An arginine sits on one of the strands of this target, a bacterial lipocalin-like domain-containing protein, and puts a positive charge in the binding site. Beyond it lie more strands and a polar loop, while a leucine-rich helical stretch near the N-terminus forms the other part of the site. The binder is a 76-residue minibinder with four helices.

Target sequence: MHRLSLIRLAAAATLLLAAATSSAEQKPNKVAGTWNLIAATVENDGVTSYPYGPEPRGRLVFTPDLYFVEFLHDPRIPRFQSNQRGGGTDAENRAVMAGSLALYGRYTVDAQGDFSGNTVEGSSFPNWTGDVRTTRELRMEVEGERMIESFQRPGGAKVRLVFQRAR

Starting binder sequence: SDDDARFLRLLQEAARQGRRGDNEAAAEVFEMLAQEAEEMGEEGFEEMVDSLSDEEYDQAEEEYDEVIDFAERLAQ

All structures and outcomes here come from computational prediction, and none has been confirmed by experiment. Each variant is made from, and compared with, the best design so far, called the template.

## Position 9

What does R9H do in the binder's first helix? It is predicted to be tolerated, with no real gain, and the template stays. The arginine hydrogen-bonds to the backbone of target G130 and rests against G130 and V132. Histidine keeps the hydrogen bond and loses the packing, which suggests that this packing adds little.

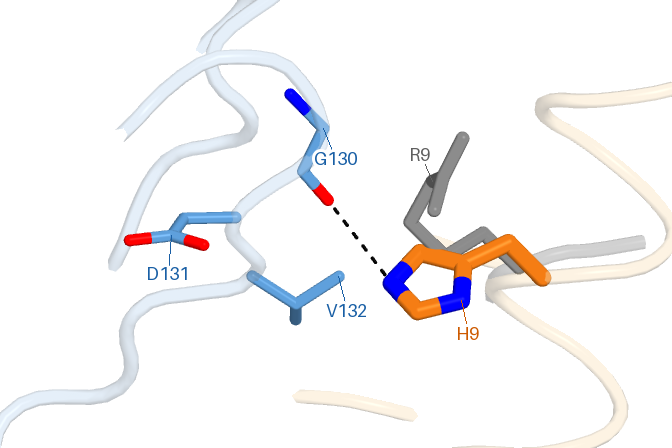
R9H beside target G130, D131 and V132, with the old side chain in gray, the new one in orange and target residues in blue. Throughout, dashed lines are the polar contacts of just the one model drawn; only those that persist from model to model count as bonds in the text.

## Position 33

How does L33E fare in helix 2? The variant is predicted to bind worse and is dropped. The leucine lies against target L9, whereas glutamate finds no lasting partner. The binder shifts, and its F7, F30 and F45 lose contacts with target leucines, although some new contacts form. A charge is probably a poor match for this greasy surface.

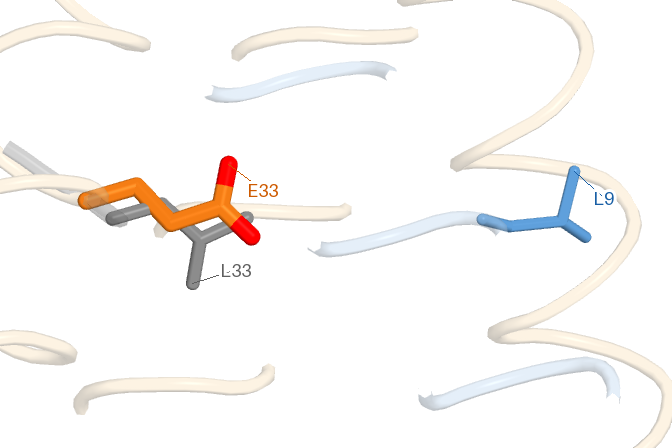
L33E with target L9.

## Positions 30 and 45

What happens when F30L in helix 2 is paired with F45L in helix 3? Together they are predicted to bind better, and the variant becomes the template. F30 had touched target L16, and F45 had covered L4, S5 and L6. Neither leucine holds a steady contact.

The binder moves, so that its V49 and Y57 trade target L4 for L6. Smaller side chains may allow a more comfortable fit against the helical stretch, but neither mutation can be credited alone.

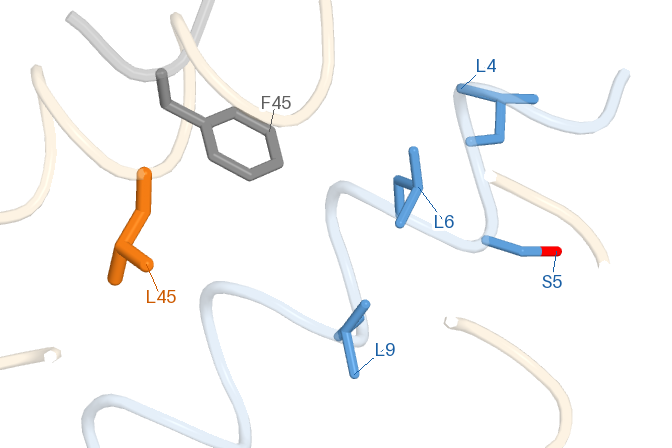
F45L with target L4, S5, L6 and L9.

## Position 32

Where does M32Q, in helix 2, take the design? It is predicted to be damaging, so methionine stays. That side chain spreads across target G117, N118, V132 and T134. Glutamine keeps only the packing against N118, adding hydrogen bonds to T119 and to the backbones of T119 and R133. Binder L10 also loses its hold on T119.

The new bonds apparently cannot repay the lost packing. Polar groups must shed water to pair up, so more hydrogen bonds need not make a better interface.

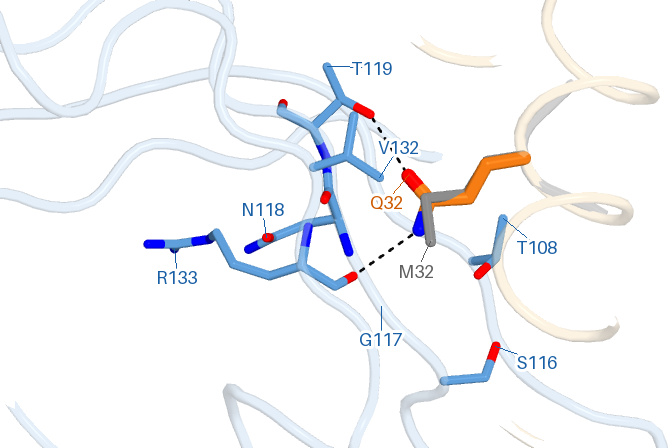
M32Q among target residues including G117, N118, T119, V132 and R133.

## Position 28

And what of E28Q, one turn earlier in that helix? This variant is predicted to bind better and takes over as the template. Both side chains nestle against target S116, T134 and T135, and both hydrogen-bond to T135 and its backbone.

The unchanged contacts do not explain the gain. One possibility is that a neutral amide is cheaper to bury among these uncharged hydroxyl groups than a carboxylate.

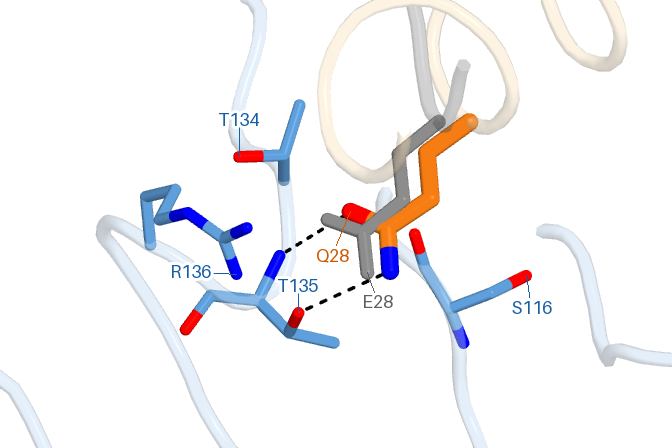
E28Q with target S116, T134, T135 and R136.

## Position 34

What comes of A34W, the largest side chain in place of a tiny one in helix 2? Predicted binding is about the same, and the mutation is not kept. Alanine already touches target L16 and L17, and tryptophan adds A13. There seems to be room for bulk here, but little reward for it.

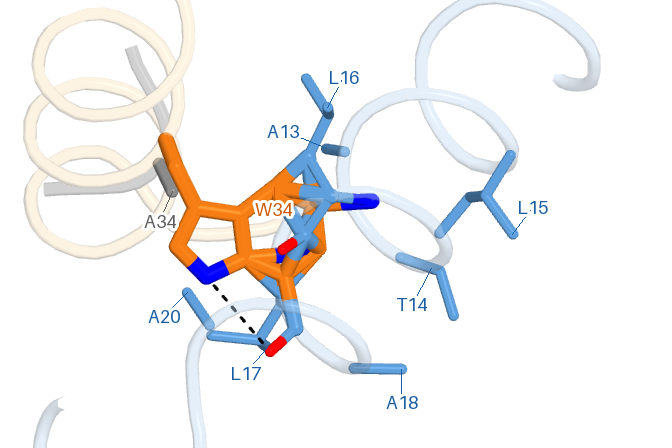
A34W with nearby target residues including A13, L16 and L17.

## Position 38

How does helix 2 respond to E38P? The variant is predicted to bind worse and is set aside. The glutamate only grazes target L17, and proline has no steady contact. Yet the binder shifts: its E24 loses a salt bridge to target R136 and its L33 leaves L16, though its E39 gains a salt bridge to R106.

Proline cannot donate the backbone hydrogen bond that a helix uses, so the likely cause is distortion of a helix that carries much of the interface.

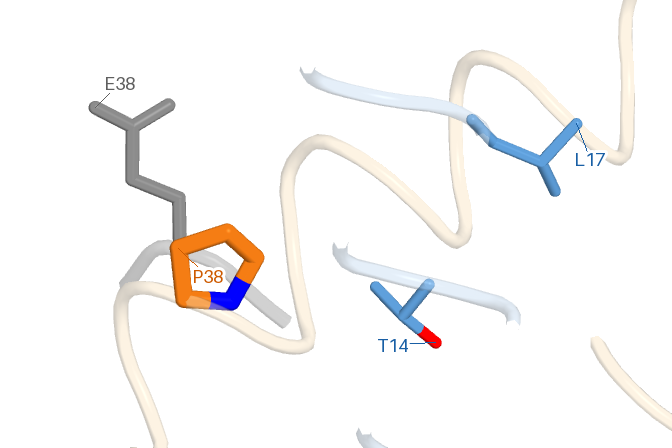
E38P with target T14 and L17.

## Positions 6 and 36

What is the effect of R6T in helix 1 together with E36Q in helix 2? The pair is predicted to be neutral, leaving the template as it is. Binder R6 lies against target E121 but is also near the like charge of R106, which threonine merely brushes. At position 36, a salt bridge to R106 becomes a hydrogen bond, and the binder shifts.

Relieving a repulsion may offset weakening an attraction, although the two effects were not tested separately.

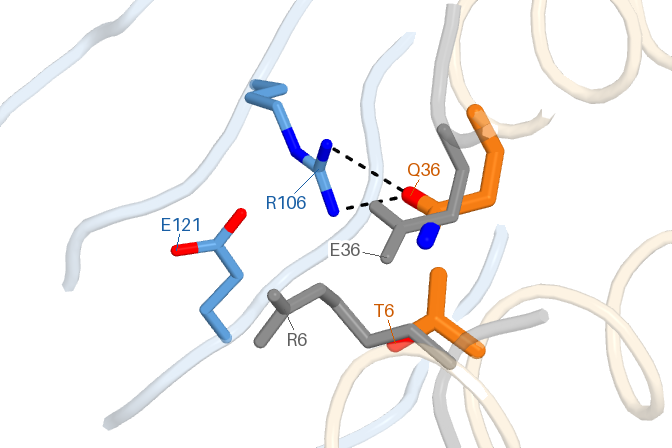
R6T and E36Q with target R106 and E121.

## Position 17

What does Q17R bring to helix 1? It is predicted to be advantageous, and this variant is the new template. The glutamine has no stable contact with the target. Arginine hydrogen-bonds to the backbone of V132 and to T134, and forms a salt bridge with E137.

Its length and several hydrogen-bond donors plausibly suit this spot, where a strand runs into a loop bearing an acid. Elsewhere, binder V29 gains contact with target V132, while binder E61 loses a salt bridge to R8.

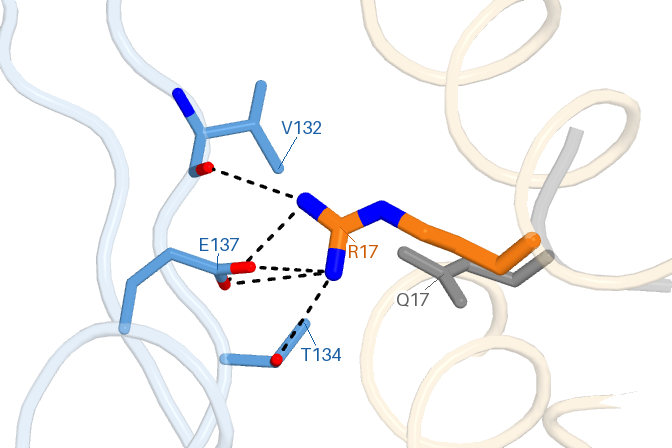
Q17R with target V132, T134 and E137.

## The hydroxyl at position 64

What changes with Y64F in helix 4? Predicted binding hardly moves, and tyrosine is retained. Either ring sits against target L9, so the hydroxyl appears dispensable.

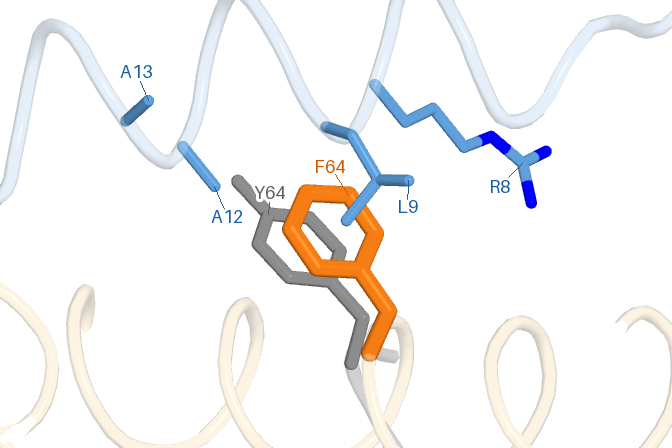
Y64F with target R8, L9, A12 and A13.

## Position 57

How does Y57R, also in helix 4, compare? It is predicted to bind about as well and is not adopted. Tyrosine lies along target H2, S5 and L6 and hydrogen-bonds to the backbone of each. Arginine keeps only the H2 contacts, and binder R9 loses its bond to G130.

The contacts leave the even result unexplained, though the target's extreme N-terminus may be too mobile to offer a firm grip.

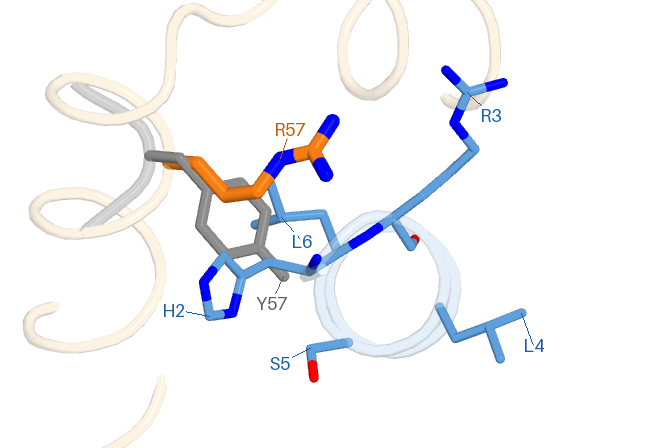
Y57R with target H2 through L6.

## Position 31

What follows from shortening an acid in helix 2 with E31D? The mutation is predicted to be tolerated, without improving on the template. Glutamate leans on target T108, while aspartate only skims T108 and K27. That contact appears to be a minor one.

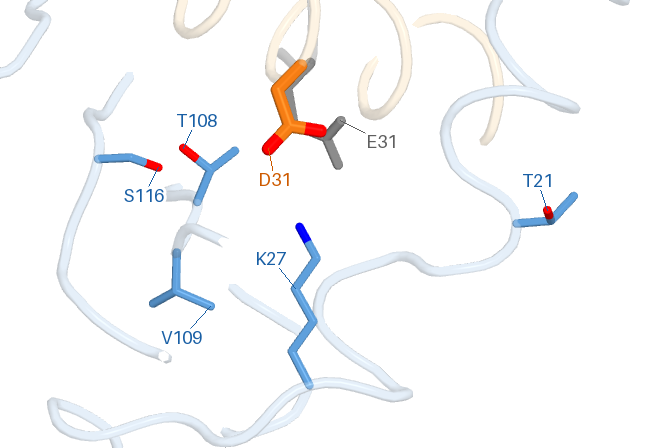
E31D with nearby target residues including K27, T108 and S116.

## Positions 50 and 64

How do D50G in helix 3 and Y64L in helix 4 perform together? They leave predicted binding essentially unchanged, and neither is carried forward. D50 makes only glancing contact with target R3, and glycine has no steady partner. Leucine at 64 keeps target L9 and adds L6 and A10. These extra contacts bring no net benefit, though the glycine could be masking one.

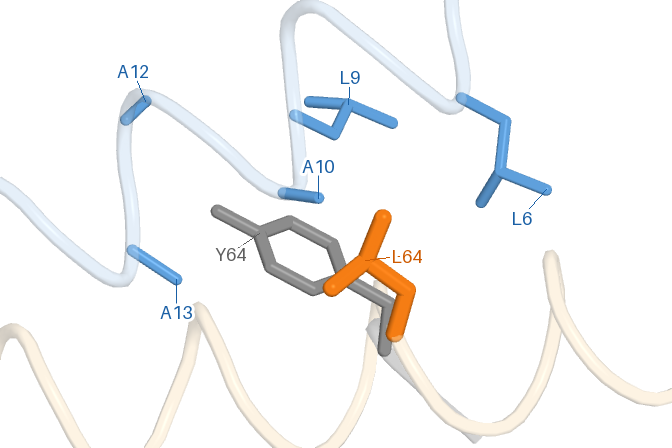
Y64L with target L6, L9, A10, A12 and A13.

## A charge at position 64

What about Y64E on its own? The prediction is again level with the template, which stays. Glutamate still touches target L9, hydrogen-bonds to its backbone and reaches A12, while binder E61 regains its salt bridge to R8. With aromatic, aliphatic and acidic residues all accepted, position 64 seems undemanding.

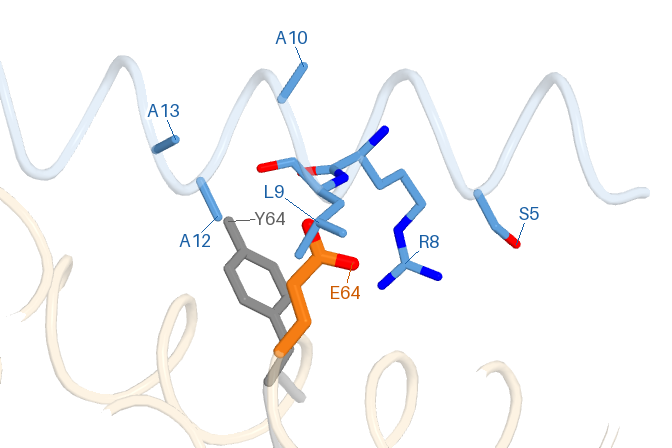
Y64E with nearby target residues including R8, L9 and A12.

## Position 54

What does D54H do in helix 4? It is predicted to be damaging, and the aspartate is kept. Neither residue has a steady target contact, so the cause is unclear. Elsewhere, binder E24, E39 and Y57 lose packing against target R136, R106 and S5, while new hydrogen bonds form to H2 and R3. Losing the acid might disturb the helix or weaken a long-range attraction to the target's basic N-terminus.

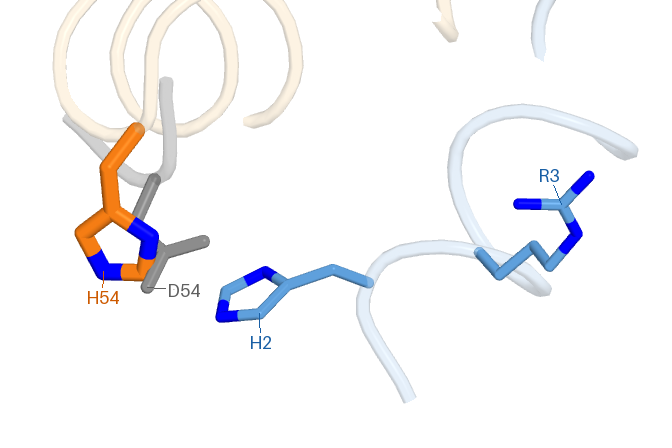
D54H with target H2 and R3.

## What the predictions favor

The best design carries F30L, F45L, E28Q and Q17R. It is predicted to bind far better than the starting binder, and its interface is modelled with confidence.

Final binder sequence: SDDDARFLRLLQEAARRGRRGDNEAAAQVLEMLAQEAEEMGEEGLEEMVDSLSDEEYDQAEEEYDEVIDFAERLAQ

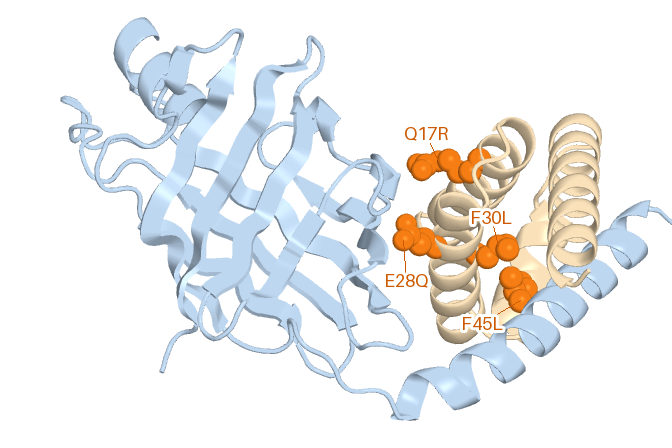
The final complex, with the target in pale blue, the binder in pale orange and side chains that differ from the start as orange spheres.

The predictions favor a binder whose first two helices grip the target's strands and the adjoining loop. Position 17 suits a long, positive hydrogen-bond donor that reaches target V132, T134 and E137. Position 28 prefers a neutral amide to an acid beside T135, and position 32 prefers nonpolar methionine to glutamine over G117 and V132. In the final model, binder L10 and V29 add nonpolar contact with V132, D22 and E24 pair with target R136, and E36 pairs with R106, though none of these was tested alone.

Toward the target's helical stretch, the predictions favor leucine at 33 and a pair of leucines over phenylalanines at 30 and 45. Positions 9, 31, 34, 57 and 64 accept the substitutions tried, with no gain. The predictions argue against an acid at 33, a proline at 38 and a histidine in place of D54, and against assuming that more contacts will improve predicted binding.